Client: A tyrosine on one of the target's helices sits beside the face of a sheet, with basic loops nearby. That is my site on the ribonuclease P protein component from Bacillota, and my binder is a nanobody.

Target sequence: MTFIKGLRLNKEFAEVYNKGGSVVNRFLVLYYLPKDQEYTRVGFSVGKKFGNAVKRNRMKRILREICRLHMKQINKGFNCIIIARPRGAGENYQTIEKSFLKLADKARLLRKEMLDCEIPSDSGDPVLS

Starting nanobody: QVQLVESGGGLVQAGGSLRLSCAASGYTDDIPVMGWFRQAPGKEREGVAAMFIFADITLYADSVKGRFTISRDKGKNTVYLQMDSLKPEDTATYYCAAKAITEGYRLERHWGQGTQVTVSS

A model of the two together, with the target as the first chain:
């Protein structure tokens, strides 16, 4: 089964930034890099300009939950960085979710297949990074 | 429209230091990332350092880590590259680079004119 993992290393961030594509909308910046792998890794960042620690941590939790809930709709084989713009401070979950889905579609990261079509995979377990 | 102006290059002896600066103007929205690339004669342009302003992330090329420090002025889109313990291999034209958000929510990379750094042995 396909699995989304955290993107953790500065070197991995640098690779996505240096070699990958980027899209932006009102609330989010998304950097993405195709990789020859059977999973997608996602890193989140909310910097000091966004607000205080409470606001930053809330936005990180929102972004993680959005990715968790939509993991089946996200294409395999990418390393991604999602960065919250300061103008997104104070926005609710639903607004950020819509922003994320529109931005991911703009980057062509969304699958169009139904979730019930996932069964054909012969490898049932996540591939480790 | 977006303009990046570098300064601070010059000739220095090996082991010496230089400080480069880059000021951005003409942008209509934010500049999510600013940094430095360099290009030596006959070589490809390579990333040196970058600073993400919406993320608490600073990146360095392995060849300069521990010797170079990127920083920025508070409240301005001016970034600096402090270059210490310089080596002849650091000789290159140094370019300021920025990804700026332009009209229509496009994220585009812009380049400065470049400033020469020459490190003599």
């Amino acid at each position: 089964m396909t699995f989304i993992k955290g993107l953790r290393l500065n070197k991995e961030f640098a690779e996505v930034y240096n070699k990958g594509g980027s899209v932006v909308n009102r609330f989010l910046v998304l950097y993405y890099l195709p990789k020859d792998q059977e999973y997608t890794r996602v890193g989140f960042s909310v910097g000091k300009k966004f607000g205080n620690a409470v606001k930053r941590n809330r936005m990180k939790r929102i972004l993680r939950e959005i990715c968790r809930l939509h993991m089946k709709q996200i294409n395999k084989g990418f390393n991604c960085i999602i960065i919250a713009r300061p103008r997104g401070a104070g926005e609710n979950y639903q607004t950020i979710e819509k922003s994320f889905l529109k931005l991911a579609d703009k980057a062509r990261l969304l699958r169009k297949e139904m979730l019930d079509c996932e069964i054909p995979s012969d490898s049932g377990d996540p591939v480790l990074s | 429209q977006v303009q990046l102006v570098e300064s601070g290059g010059g000739l220095v002896q090996a082991g010496g230091s230089l400080r480069l600066s880059c000021a951005a103007s003409g942008y209509t929205d934010d500049i999510p990332v600013m940094g430095w690339f360099r290009q030596a004669p006959g070589k490809e342009r390579e990333g040196v350092a970058a600073m993400f302003i919406f993320a608490d992330i600073t990146l360095y090329a392995d060849s300069v880590k521990g010797r170079f420090t990127i920083s920025r002025d508070k409240g301005k889109n001016t970034v600096y590259l402090q270059m210490d313990s310089l080596k002849p291999e650091d000789t290159a034209t140094y370019y300021c680079a920025a990804k700026a958000i332009t009209e229509g929510y496009r994220l585009e990379r812009h380049w400065g004119q470049g400033t020469q750094v020459t490190v003599s042995s």

Consultant: That tyrosine is Y17, numbering sequentially along each chain rather than by an antibody scheme. All the structures and outcomes here are computed, with no experiment behind them.

Client: Suppose I introduce A to M at binder position 50, in CDR2, where alanine rests against the target's Y17. What happens to binding?

Consultant: Predicted binding drops sharply. Methionine still touches Y17, but binder F52 loses the target's Y31, perhaps through crowding. The starting design remains the current lead.

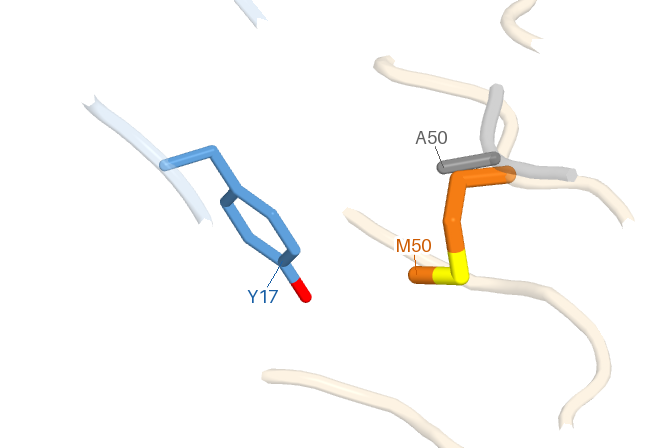
A to M at position 50 beside target Y17, with the old side chain gray, the new one orange and target residues blue. Here and below, any dashes link polar atoms that lie close in one sampled model; the text counts only contacts that most of the models share.

Client: Up, down or flat for F to H at position 52, in CDR2? The phenylalanine lies against target Y17 and Y31.

Consultant: Up, in the prediction, making this the current lead. Histidine hydrogen-bonds to Y31 and packs against it and target I83, while binder I53 gains target K49. A polar ring probably suits a spot that is both greasy and within reach of a hydroxyl.

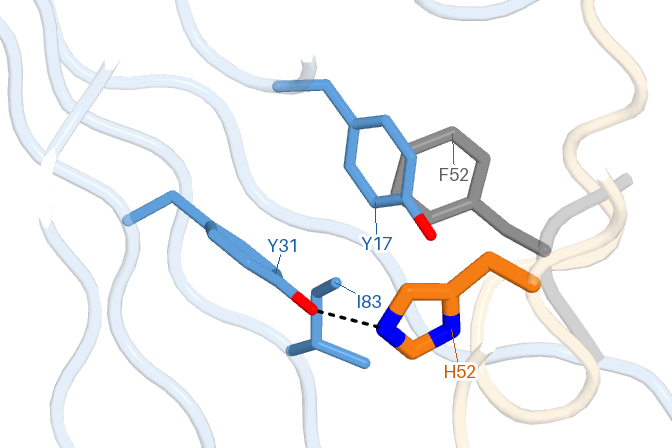
F to H at position 52, with target Y17, Y31 and I83.

Client: Is G to A at position 104 harmful or helpful? This CDR3 glycine only grazes target K106.

Consultant: Very harmful, the modelling suggests. Alanine makes no lasting contact, and target I83 trades binder H52 for F54. These small shifts don't explain so large a loss.

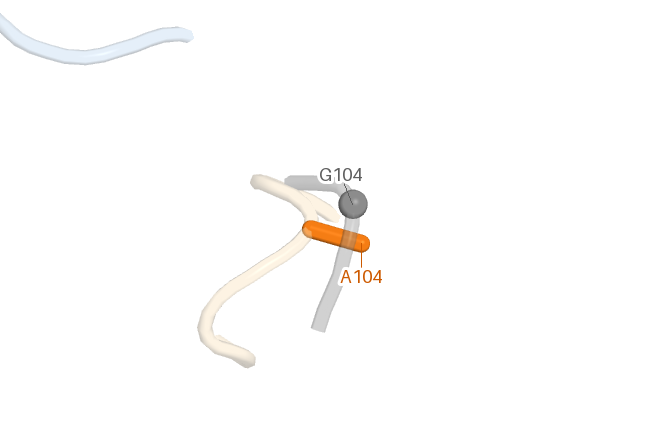
G to A at position 104, with no target residue near enough to draw.

Client: Would I to L at position 57 reinforce the interaction? That CDR2 isoleucine leans on target F13.

Consultant: No, it is expected to undermine it. Leucine keeps F13 and reaches Y17 too, so the extra contact is no help. Isoleucine's branching may simply fit better.

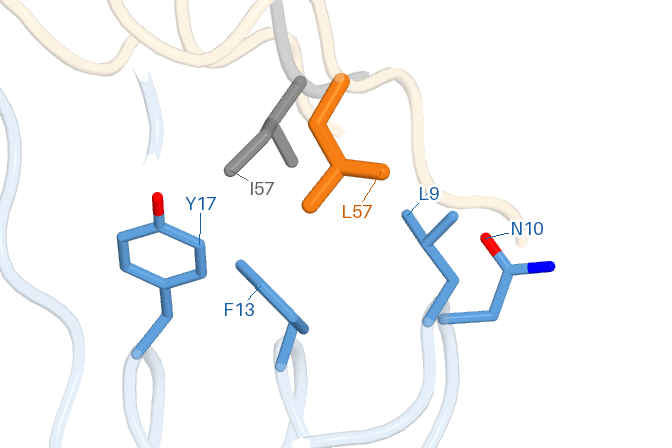
I to L at position 57, with target L9, N10, F13 and Y17.

Client: Imagine the current lead with only L to N at position 107, where CDR3 covers target S22 and V24. How would affinity compare?

Consultant: Predicted affinity is much lower, and the complex can't be placed reliably. A polar amide is probably a poor cover for the valine on this strand.

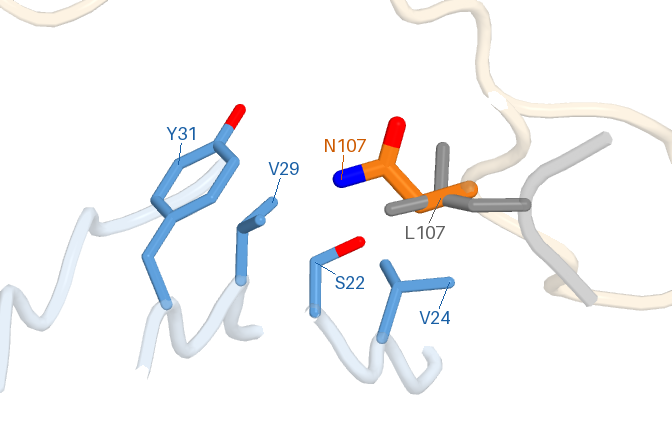
L to N at position 107, with target S22, V24, V29 and Y31.

Client: Does pairing D to Q at position 29 with H to L at position 52 favor binding? The CDR1 aspartate forms salt bridges with target R85 and R87, and the histidine holds Y31 and I83.

Consultant: The prediction disfavors it. Glutamine hardly reaches R85, leucine touches Y17 instead, and binder D30 loses its bridge to R85. A new bridge from binder D62 to target K11 doesn't compensate. Either replacement could be responsible.

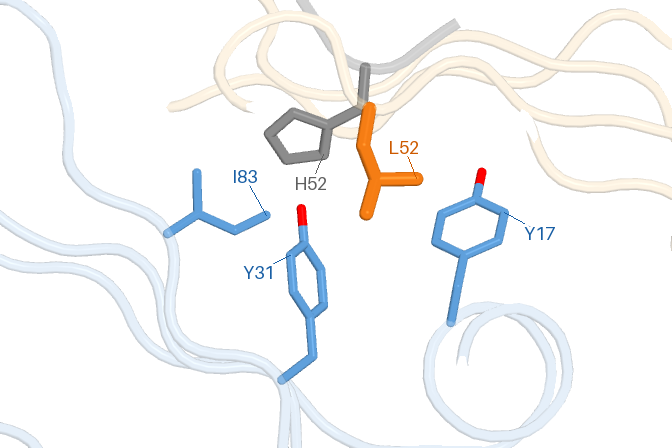
H to L at position 52, with target Y17, Y31 and I83.

Client: What happens with K to E at position 99? This CDR3 lysine just brushes target Y17, S22 and Y31.

Consultant: Computed binding increases, and this candidate becomes the current lead. Glutamate hydrogen-bonds to Y17 and binder I101 gains target R85, although binder D29 loses both salt bridges. A carboxylate is a good acceptor for a tyrosine hydroxyl, and the charge reversal may also suit this basic target.

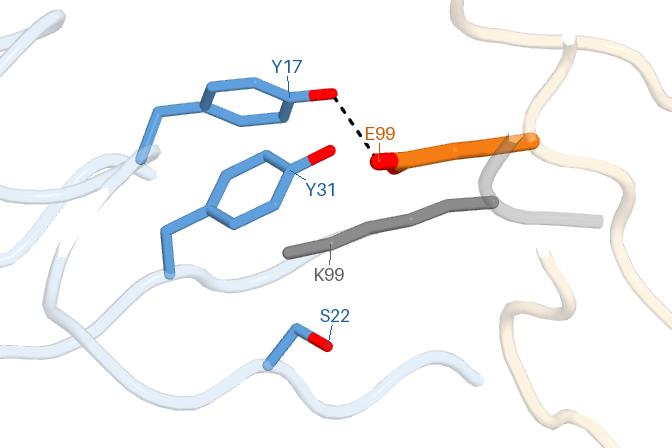
K to E at position 99, with target Y17, S22 and Y31.

Client: Which way does Y to T at position 105 send binding? The CDR3 tyrosine lies across target V24, N25 and R26.

Consultant: Far down, as modelled. There is a backbone hydrogen bond to target K106, but the packing is gone. Threonine is probably too short or too polar for that surface.

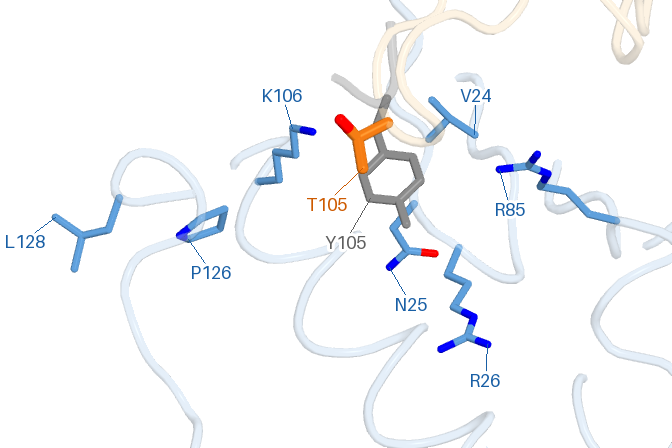
Y to T at position 105, with target V24, N25, R26, R85 and K106 among the residues drawn.

Client: Is A to M at position 50, together with G to D at position 104, harmful or helpful? Neither old residue now has a persistent target contact.

Consultant: Helpful, by the prediction, and both are carried into the current lead. Methionine settles against target Y17, which binder L59 leaves, and binder Y105 gains a backbone hydrogen bond to target K106. Aspartate has no lasting contact, though its charge may help from a distance. Methionine fared badly in the starting design, so context seems to matter, and neither replacement can take the credit alone.

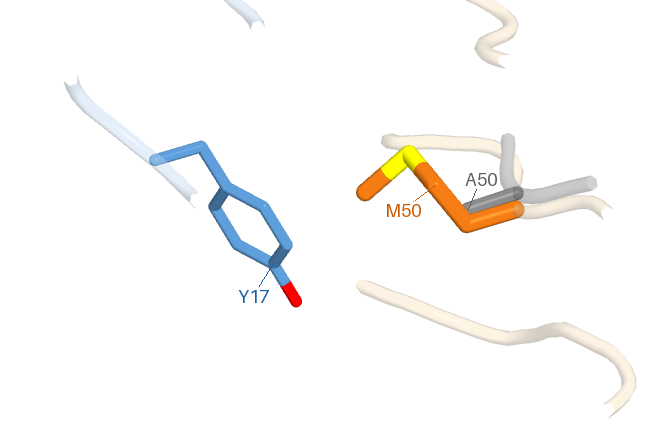
A to M at position 50, with target Y17.

Client: Is V to L at position 33 likely to reinforce things? The CDR1 valine touches target Y17.

Consultant: No, predicted binding is left about as it is, and the current lead stands. Leucine also touches Y17, and binder R109 gains a hydrogen bond to it. Either aliphatic side chain seems adequate.

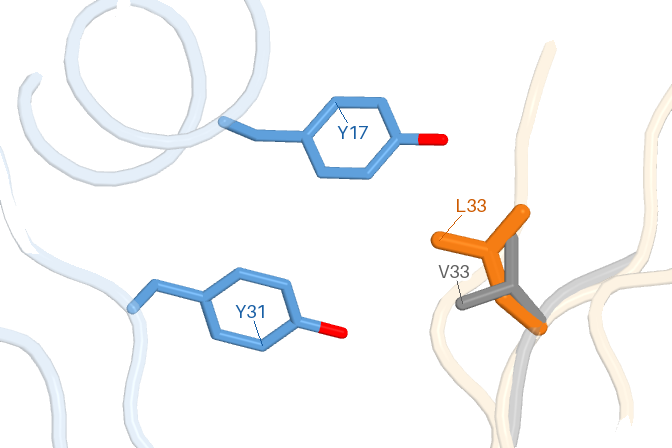
V to L at position 33, with target Y17 and Y31.

Client: How would affinity compare with L to P at position 59? That CDR2 leucine sits against target F13 and A14.

Consultant: It is predicted to be lower. Proline keeps only A14, and binder E99 loses its hydrogen bond to Y17. Proline's shorter reach and constrained backbone may both contribute.

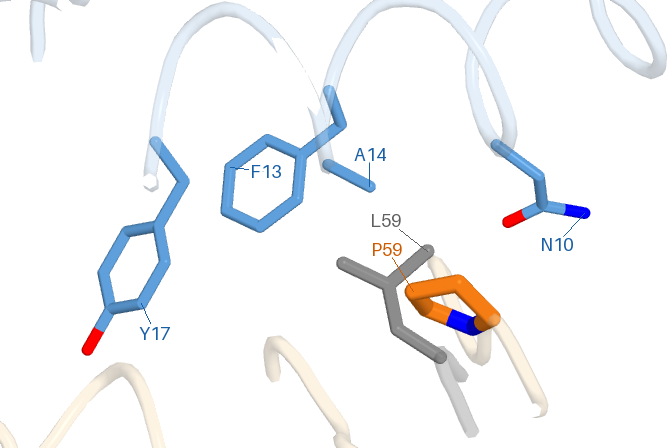
L to P at position 59, with target N10, F13, A14 and Y17.

Client: Do A to L at position 55 and L to F at position 59 together favor binding? The CDR2 alanine touches target I83 and hydrogen-bonds through its backbone to S45, while the leucine covers F13 and A14.

Consultant: They strongly disfavor it in the model. Position 55 now packs against F13, S45 and I83, and position 59 keeps its partners. But the S45 hydrogen bond disappears, as does the backbone bond between binder F54 and target G47. Added bulk may push CDR2 off the strand's edge, though I can't separate the two replacements.

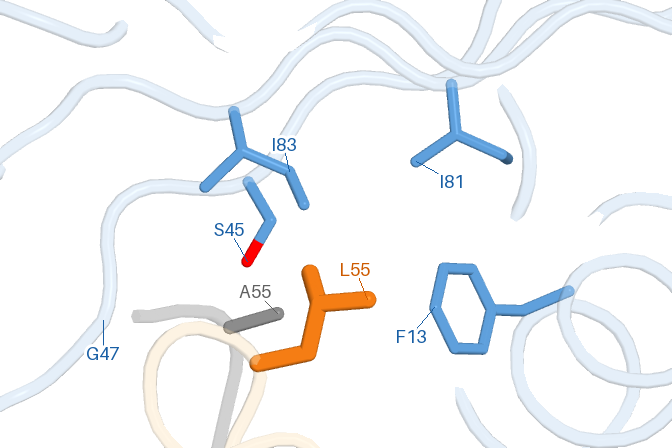
A to L at position 55, with target F13, S45, G47, I81 and I83.

Client: What if I revert H to F at position 52? Histidine now touches target F13, Y31 and I83, with its hydrogen bond to Y31.

Consultant: Expected binding decreases. Phenylalanine contacts F13 and Y17 instead, while binder V33 and M50 lose Y17. That supports the idea that histidine's hydrogen bond matters.

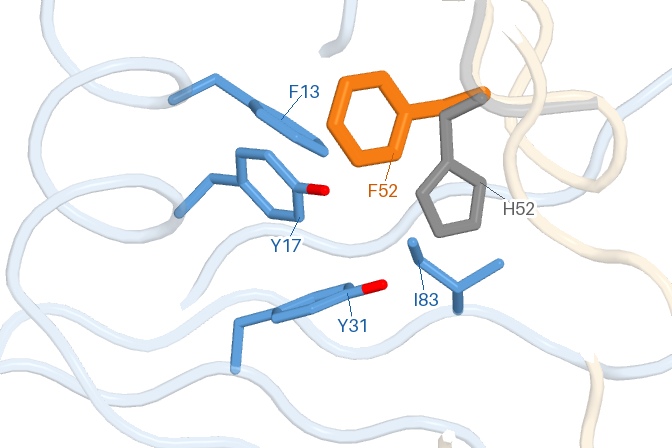
H to F at position 52, with target F13, Y17, Y31 and I83.

Client: Up, down or flat for Y to L at position 105? Tyrosine covers target V24, N25 and R26, with a backbone bond to K106.

Consultant: Flat, as computed, so tyrosine stays. Leucine retains only N25. Set beside threonine, this suggests that a sizeable hydrophobic side chain is enough, aromatic or not.

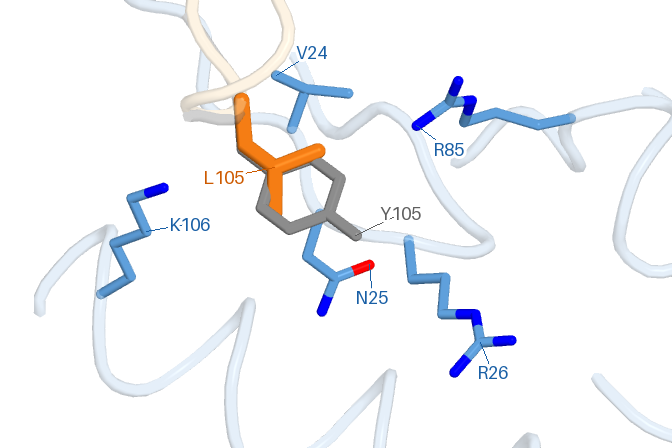
Y to L at position 105, with target V24, N25, R26, R85 and K106.

Client: Are I to V at position 53 and F to Y at position 54 harmful or helpful together? Isoleucine skims target K49. Phenylalanine lies against K49, R85 and P86, and its backbone bonds to G47.

Consultant: Neither, the prediction suggests, and the current lead is kept. These contacts all persist, probably because both replacements are conservative.

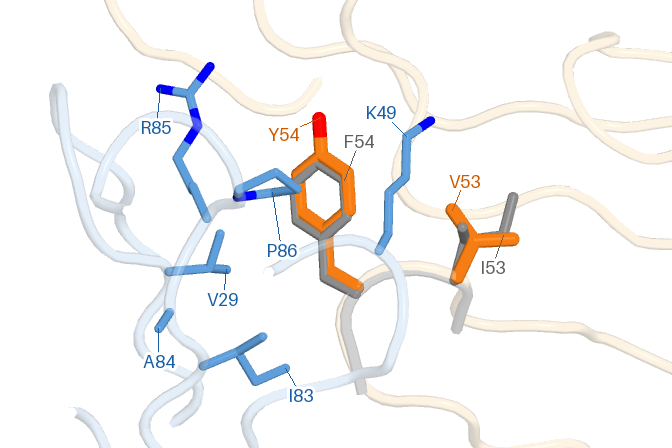
I to V at position 53 and F to Y at position 54, with target V29, K49, I83, A84, R85 and P86.

Client: Would M to Y at position 50, where methionine rests on target Y17, reinforce the interaction?

Consultant: No, the model has it weakened. Tyrosine keeps Y17 and adds a hydrogen bond to target N18, so the contacts don't account for the loss. A rigid ring may fit less easily.

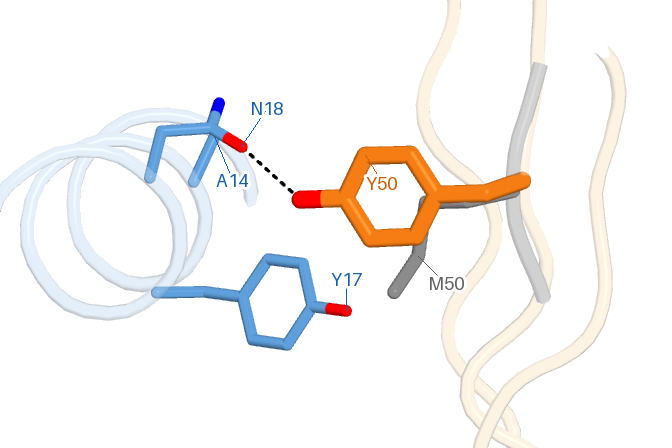
M to Y at position 50, with target A14, Y17 and N18.

Client: Which design comes out best overall?

Consultant: The one carrying M50, H52, E99 and D104. Its predicted binding is far better than the starting design's, and its modelled interface is confident.

Final nanobody: QVQLVESGGGLVQAGGSLRLSCAASGYTDDIPVMGWFRQAPGKEREGVAMMHIFADITLYADSVKGRFTISRDKGKNTVYLQMDSLKPEDTATYYCAAEAITEDYRLERHWGQGTQVTVSS

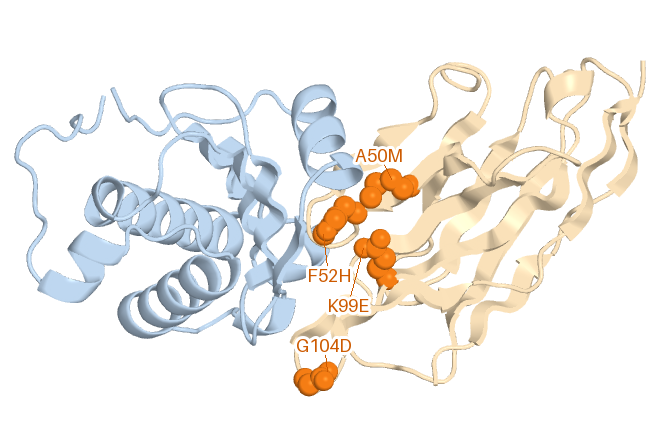
The final complex, with the target pale blue, the binder pale orange and side chains that differ from the start as orange spheres.

Client: So what does this target want from a binder?

Consultant: The predictions favor hydrogen-bond partners for its two tyrosines: binder H52 for Y31 and E99 for Y17. Around Y17 they accept valine or leucine at binder position 33, and methionine at 50 in the company of H52, E99 and D104. Binder I57 and L59 cover the helix at F13.

They also favor preserving CDR2's backbone bonds to target S45 and G47, with a small residue at 55 and an aromatic at 54 against R85 and P86. Binder D30 supplies an acid for R85. In CDR3, positions 105 and 107 do best with substantial hydrophobic side chains near target V24 and N25.

They argue against small polar residues at those two positions, alanine at 104, leucine at 57, proline at 59, tyrosine at 50, and added bulk at 55 and 59 together. Extra contacts alone do not reliably improve predicted binding.